# Editing an antibody interface against the copper chaperone CopZ

The target is CopZ from Alkalibacterium, a copper chaperone. The binder, an antibody Fv, sits over one of its helices and reaches the strand and loops on either side.

Target sequence: MNYQAKVEGMSCNGCANSVKAAFAQIDGVSDVAINLDEKQATLESSQQLTKAQLEEALADTSYTVESLN

Starting Fv: VH: QVQLVQSGAEVKKPGSSVKVSCKASGGIFRNYAISWVRQAPGQGLEWMGGIFLFFGVLNYAQKFQGRVTITADESTSTAYMELSSLRSEDTAVYYCARYNMGGPDEDDEEDEDYIIWGQGTTVTVSS VL: QSALTQPASVSASPGQSITISCTGTSSNLNKHDYVSWYQQHPGKAPKLLIFDDNKRASGVSHRFSGSKSGNTASLTISGLQAEDEADYYCSSDDWFRGEVFGTGTKVTVL

Predicted complex (target, then binder):
Amino acid sequence: MNYQAKVEGMSCNGCANSVKAAFAQIDGVSDVAINLDEKQATLESSQQLTKAQLEEALADTSYTVESLN
Amino acid sequence: QVQLVQSGAEVKKPGSSVKVSCKASGGIFRNYAISWVRQAPGQGLEWMGGIFLFFGVLNYAQKFQGRVTITADESTSTAYMELSSLRSEDTAVYYCARYNMGGPDEDDEEDEDYIIWGQGTTVTVSS
Amino acid sequence: QSALTQPASVSASPGQSITISCTGTSSNLNKHDYVSWYQQHPGKAPKLLIFDDNKRASGVSHRFSGSKSGNTASLTISGLQAEDEADYYCSSDDWFRGEVFGTGTKVTVL
């Protein structure tokens, strides 16, 4: 299953790596790619993902999930 | 201003283990990622693994899986890399590197803080 | 273990410009991967030159520039000087998949 999330607050590669690290810990996620210019994360998962799971992974950070499709 | 200071050079026998330390000063230790990279004499850089305490990430390169253990002590701002079952081909300089992962609310900055390297620790494995 | 490919060596005379290529695959160097470049003099730790594909690290001369297109990144050194004689490495860092270094390029100033 493939998901696209809009993530706000990413301004550099270090920020992108932090978001990748956070999302990689979600059960079932096998790949995460970031496009900084589009503020978009693309996730591959063997399980259904919810916006709440992505928001929880970014808890205590300034990064926010605007949408998940 | 962050600095990484590594432990001193080691001479080891085959079959033993070595544990290299990397003490960071400055910043909030758990907010940075620490990688371990080695360089055999006359060879290129080889990533061994890394730790990122904020997100609980601990990754090892497949080549070293089962022989390398990376840990960190947040109270002393020190990361450790232990390599077991040493062989002569493990003779190398071992570096730690700290990555500034942007953290909350940080703007993009063009300075040397993105990646900082320790001075290196020479490990010699000889019989 | 899919290292990024660099030429083994490049040489040029003082004042000339050189370009070092760094080629990966779609799995380790694509439009979503960001490249860093390091300079390493003998016996020294690597020093960051370029990050985020084309941003110069603090204190790095404008003679160094980086770019990326497709699966290939490039480091250009203009106005080559004797102190530029060193080894140069690219990397593509991805904390989900781990960091991948290039094979390294020895630059010789003639």

None of these antibodies has been made or assayed, and all structures and binding effects are predictions. Numbering is sequential along each chain, and residues without a heavy-chain or light-chain label belong to CopZ.

At the start, heavy-chain F52 and F55 cover the helix around S18 and A21, while heavy-chain F54 and P104 lie against the loop bearing T61. Light-chain residues meet the polar N13, N17 and K20, along with the strand from S30 to N35. Each variant is built on the best design so far, the incumbent, and compared with it.

## 1. Heavy-chain F55A

Heavy-chain F55A is predicted to be deleterious. In the incumbent, this CDR-H2 ring lies across S18, A21, A22 and T61, and its backbone hydrogen-bonds to Q25. The variant cannot be placed reliably, but alanine is probably too small to fill the space between helix and loop.

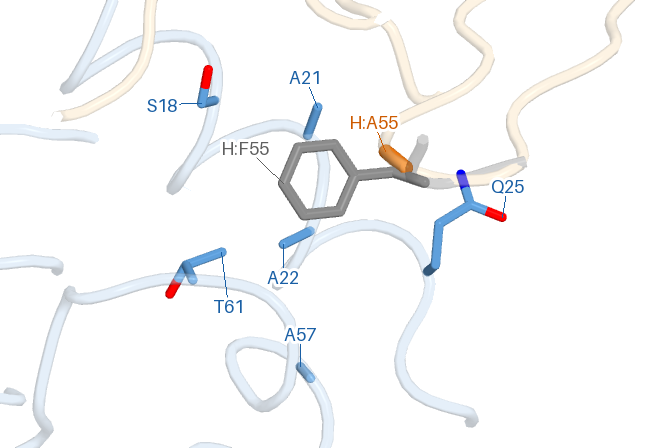
Heavy-chain F55A, with the old side chain gray, the new one orange, and CopZ S18, A21, A22, Q25, A57 and T61 blue. Throughout, dashed lines are the polar contacts of just the one model drawn; only those that persist from model to model count as bonds in the text.

## 2. Light-chain D94M

Computed binding goes down with light-chain D94M. The CDR-L3 aspartate forms a salt bridge with K20, which uncharged methionine cannot replace. That is the likely cost, although the variant's pose is uncertain.

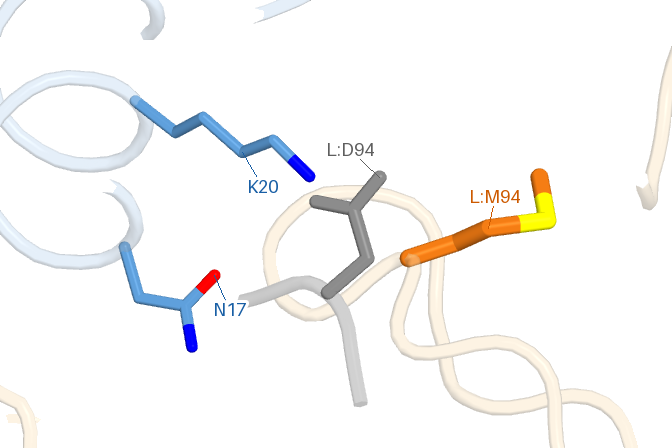
Light-chain D94M beside CopZ N17 and K20.

## 3. Light-chain W95N

Light-chain W95N gives weaker predicted binding. The tryptophan, also in CDR-L3, rests against N17 on the helix. No dependable pose emerges with asparagine, so the value of the broad indole surface is an inference.

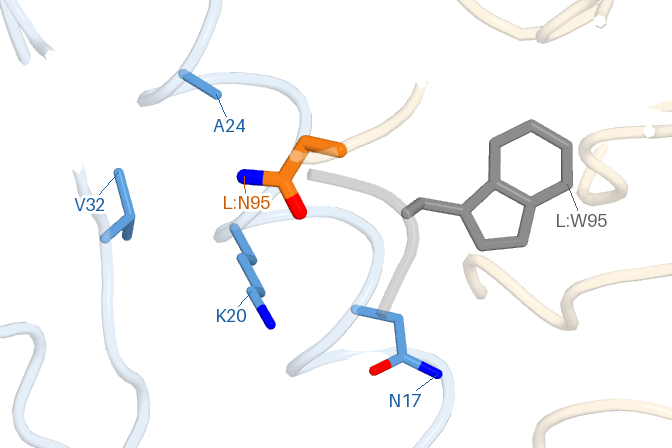
Light-chain W95N with CopZ N17, K20, A24 and V32.

## 4. Heavy-chain G103H

Heavy-chain G103H is predicted to be beneficial and joins the incumbent. The CDR-H3 glycine only grazes S62 and Y63, and histidine only grazes S62, so the contacts do not explain the gain. Replacing glycine may restrain the loop.

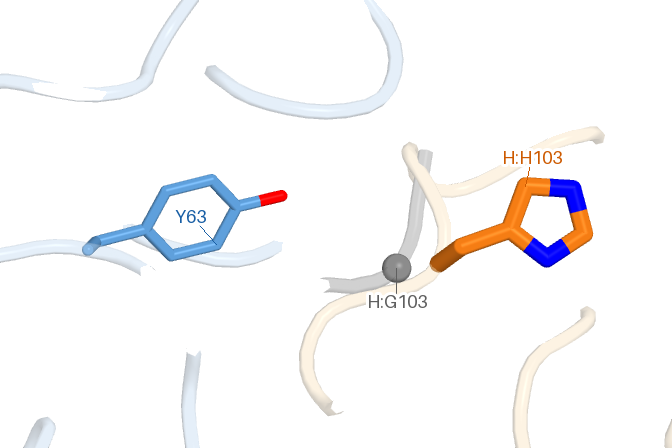
Heavy-chain G103H near CopZ Y63.

## 5. Heavy-chain F54Y

With heavy-chain F54Y, computed binding goes down. Phenylalanine in CDR-H2 lies against D60 and T61, whereas tyrosine trades that packing for a hydrogen bond to the D60 backbone. The new bond apparently does not repay the lost ring contact.

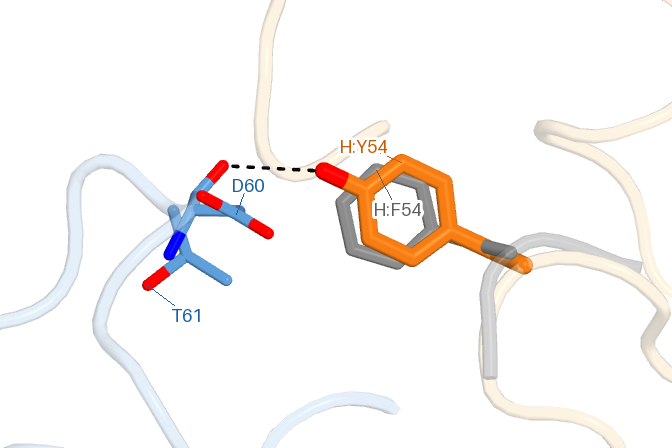
Heavy-chain F54Y beside CopZ D60 and T61.

## 6. Light-chain Y34G

Light-chain Y34G is predicted to be neutral and is not kept. The CDR-L1 ring's contacts with N13 and L36 disappear, as do hydrogen bonds to N13 from heavy-chain Y114 and light-chain D93. New contacts may compensate: heavy-chain Y114 and light-chain F51 settle against N13, and the heavy-chain N100 backbone bonds to N17.

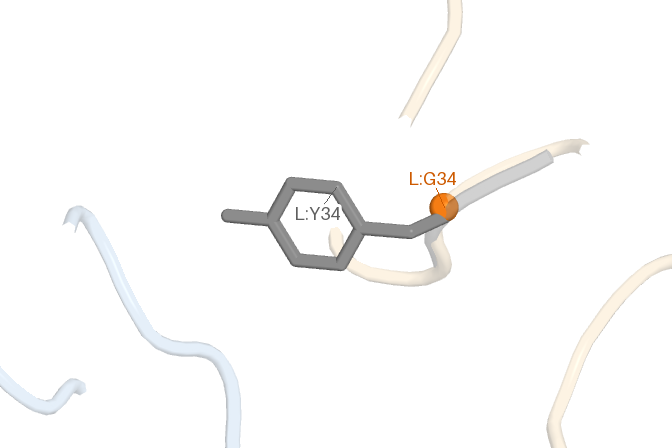
Light-chain Y34G, with the old binder superimposed on the new pose.

## 7. Heavy-chain N100D and light-chain D94S

Pairing heavy-chain N100D with light-chain D94S makes predicted binding weaker. The CDR-H3 position stays at the margin, near G14, while the serine gives up the K20 salt bridge. Heavy-chain Y114 also loses its hydrogen bond to N13. The missing bridge is the natural suspect, but the edits cannot be separated.

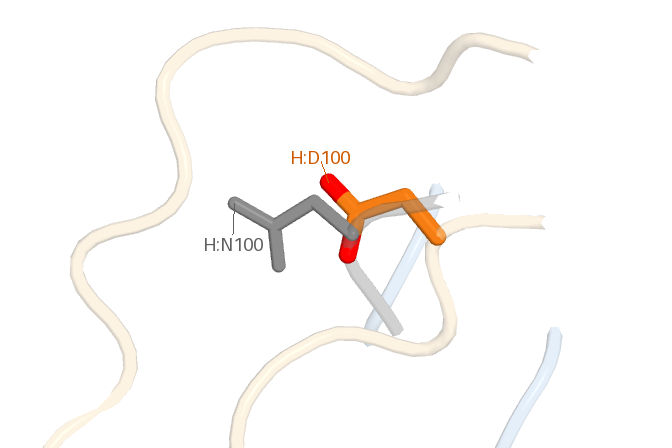
Heavy-chain N100D, with no CopZ residue near enough to draw.

## 8. Light-chain H32Y

Computed binding goes up with light-chain H32Y, which is carried forward. The CDR-L1 histidine hydrogen-bonds to the I34 backbone and touches N35, while tyrosine lies against both residues. A larger ring may suit this strand better than the bond does. The gain comes even though light-chain D94 approaches the like-charged D31 and heavy-chain F55 leaves S18.

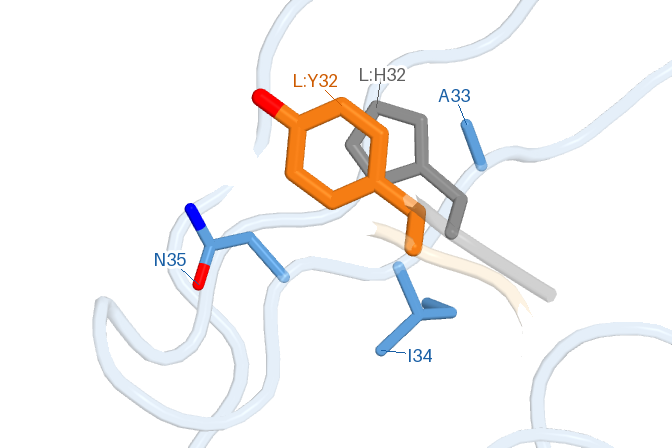
Light-chain H32Y alongside CopZ A33, I34 and N35.

## 9. Heavy-chain F52M

Heavy-chain F52M leaves predicted binding about the same, so the incumbent stands. Methionine keeps this CDR-H2 position against S18 but loses A21, suggesting that a flexible hydrophobic side chain can do much of the ring's job. Elsewhere, new light-chain hydrogen bonds to L36 and N13 may offset reduced packing at T61 and K20.

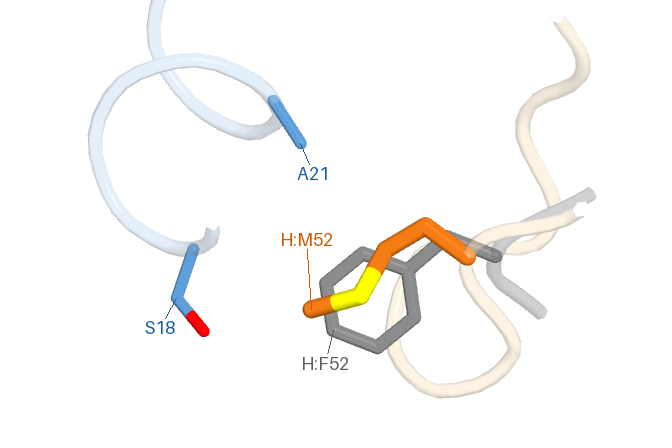
Heavy-chain F52M with CopZ S18 and A21.

## 10. Heavy-chain G102S

The predicted effect of heavy-chain G102S is neutral, and glycine stays. Its backbone hydrogen bond to Y63 gives way to glancing contact with C15 and Y63. Heavy-chain contacts with T61 and S62 also loosen, so this edge of the interface seems to tolerate some rearrangement.

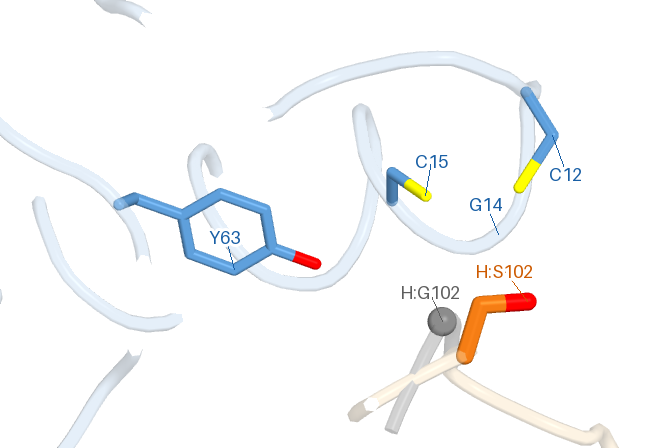
Heavy-chain G102S among CopZ C12, G14, C15 and Y63.

## 11. Light-chain D93N

Predicted binding is far weaker with light-chain D93N. The CDR-L3 aspartate hydrogen-bonds to N13 and N17, while asparagine merely brushes N17. Heavy-chain Y114 loses its bond to N13 too, and gains elsewhere, including a salt bridge from light-chain R97 to D31, do not compensate. Because the side chains are nearly the same size, the carboxylate's charge and strength as a hydrogen-bond acceptor probably matter.

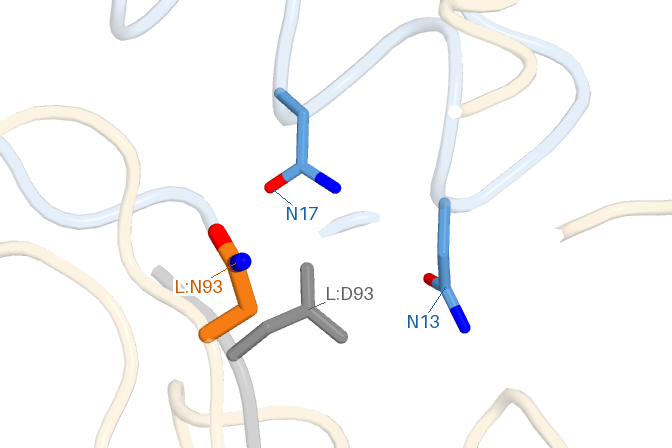
Light-chain D93N beside CopZ N13 and N17.

## 12. Heavy-chain N100S and light-chain D94F

Together, heavy-chain N100S and light-chain D94F are predicted to be strongly deleterious. The heavy-chain position still only skims G14. Phenylalanine forfeits the salt bridge and hardly reaches K20, while heavy-chain F54 slips off T61 and heavy-chain F55 off A21 and Q25. Removing the like-charge encounter with D31 is evidently not enough. The result fits a need for the aspartate, though neither edit is isolated.

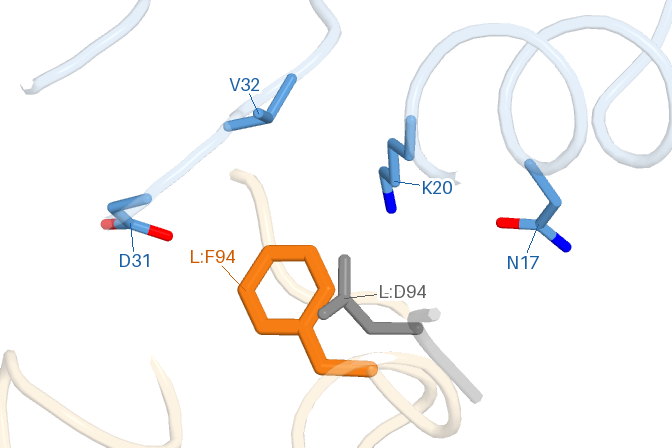
Light-chain D94F with CopZ N17, K20, D31 and V32.

## 13. Heavy-chain E106A

Computed binding holds about level with heavy-chain E106A, which is not adopted. The CDR-H3 glutamate leans on S62, whereas alanine makes no lasting contact, and the heavy-chain G102 bond to Y63 also goes. Neither interaction appears essential.

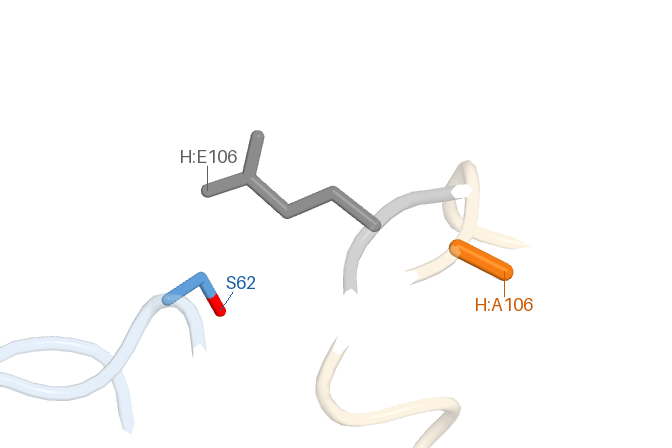
Heavy-chain E106A near CopZ S62.

## 14. Heavy-chain L53P

Heavy-chain L53P makes predicted binding stronger and enters the incumbent. Neither residue contacts CopZ consistently, and hydrogen bonds from heavy-chain G102 to Y63 and light-chain D93 to N13 are lost, so the contacts offer no explanation. Proline may stiffen CDR-H2 and help position the neighbouring phenylalanines.

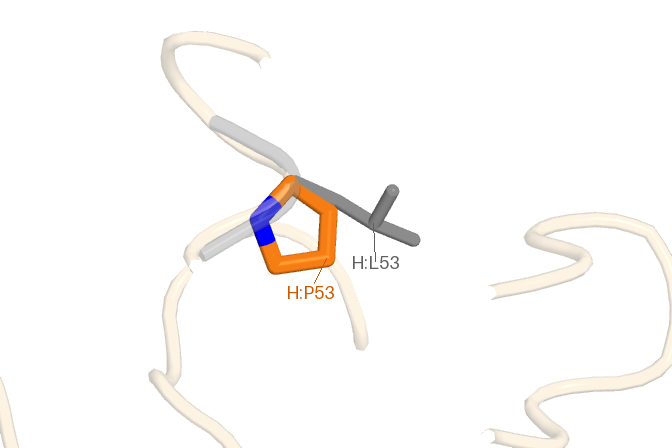
Heavy-chain L53P, with no CopZ residue within drawing range.

## 15. Heavy-chain M101S and P104L

The combination of heavy-chain M101S and P104L is predicted to be beneficial, and both edits are kept. Serine sheds methionine's packing against N17 and S18 but retains the backbone hydrogen bond to S18. Leucine contacts S18 where proline contacted T61, preserving the backbone pairing with S62.

Around them, heavy-chain F55 regains S18, heavy-chain V57 reaches Q25, and the heavy-chain H103 backbone bonds to S62. CDR-H3 may now fit better between helix and loop, but neither edit can be credited alone.

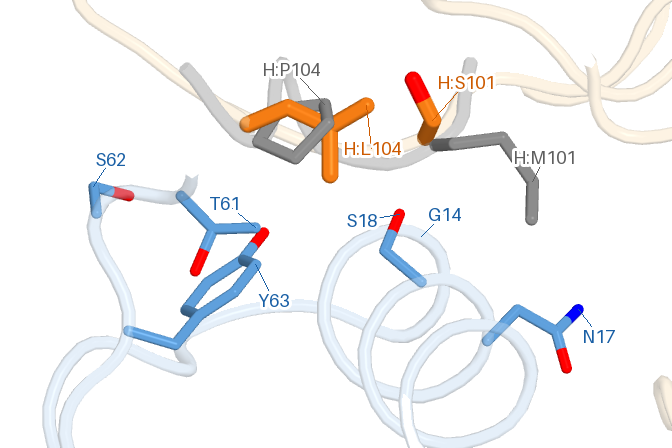
Heavy-chain M101S and P104L with CopZ G14, N17, S18, T61, S62 and Y63.

## 16. Heavy-chain L104R

Predicted binding is essentially unchanged by heavy-chain L104R, so leucine remains. Arginine lies against T61, giving up the S18 contact and the backbone bond with S62. Light-chain D93 gains hydrogen bonds to N13 and N17 as heavy-chain Y114 loses its bond to N17, and these exchanges may roughly cancel.

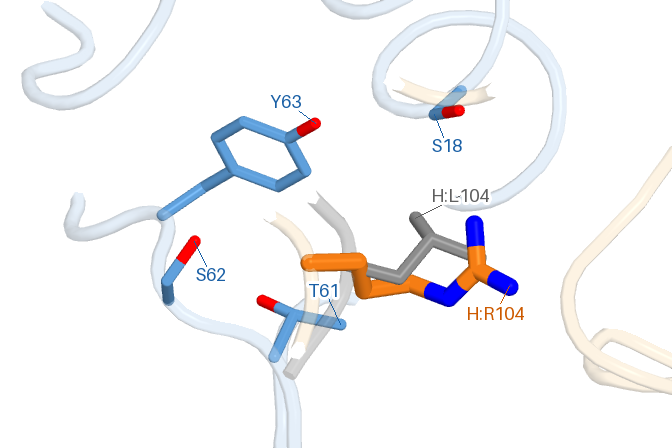
Heavy-chain L104R with CopZ S18, T61, S62 and Y63.

## 17. Light-chain W95E

Computed binding goes down sharply with light-chain W95E. Tryptophan here touches A21 and hydrogen-bonds to N17 through its backbone. Glutamate holds no stable contact, and the salt bridge from light-chain D94 to K20 breaks as well. As with asparagine, losing the large ring probably unsettles CDR-L3, and another acid beside the loop's aspartates may add to the cost.

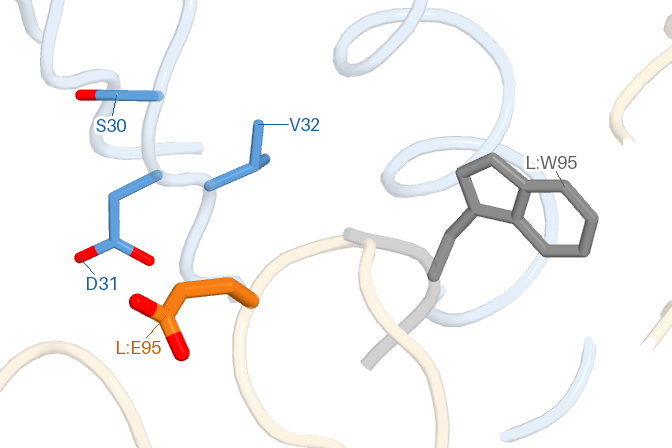
Light-chain W95E with CopZ S30, D31 and V32, the old binder superimposed on the new pose.

## The final design

The best design is variant 15, carrying heavy-chain L53P, M101S, G103H and P104L with light-chain H32Y. Its predicted binding is far stronger than that of the starting Fv, and its interface is modelled with confidence.

Final Fv: VH: QVQLVQSGAEVKKPGSSVKVSCKASGGIFRNYAISWVRQAPGQGLEWMGGIFPFFGVLNYAQKFQGRVTITADESTSTAYMELSSLRSEDTAVYYCARYNSGHLDEDDEEDEDYIIWGQGTTVTVSS VL: QSALTQPASVSASPGQSITISCTGTSSNLNKYDYVSWYQQHPGKAPKLLIFDDNKRASGVSHRFSGSKSGNTASLTISGLQAEDEADYYCSSDDWFRGEVFGTGTKVTVL

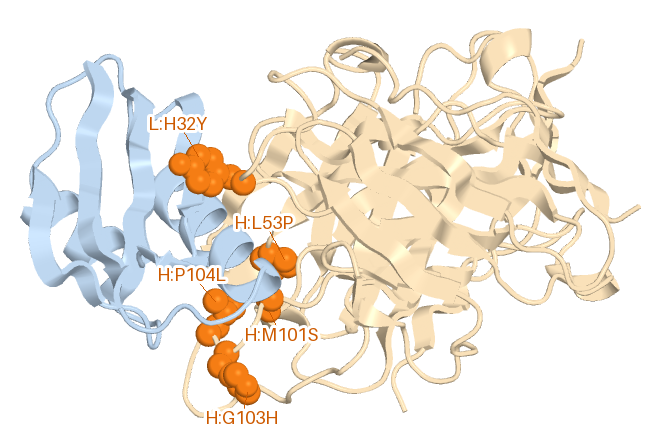
The final complex, with CopZ pale blue, the Fv pale orange, and side chains that differ from the start as orange spheres.

## What CopZ wants from a binder

On the polar side of the helix, the predictions favor acids followed by a large aromatic: light-chain D93 by N13 and N17, light-chain D94 paired with K20, and light-chain W95 near N17 and A21. Every variant that alters one of these has weaker predicted binding, even the conservative change from aspartate to asparagine.

Over S18, A21, A22 and T61, they favor hydrophobic cover from heavy-chain F54 and F55, and argue against adding a hydroxyl to the former or cutting the latter back to alanine. Against the strand at N35, light-chain Y32 is preferred to histidine.

CDR-H3 holds S18, S62 and Y63 largely through its backbone, and fares best with heavy-chain H103 and the heavy-chain S101 and L104 pair. Together with heavy-chain P53, this suggests that loop shape matters alongside direct contact. Heavy-chain positions 52, 102, 104 and 106 and light-chain position 34 each accept a substitution with little computed change, so the predictions leave room for variation there, provided the CDR-L3 acids and the key aromatic rings stay in place.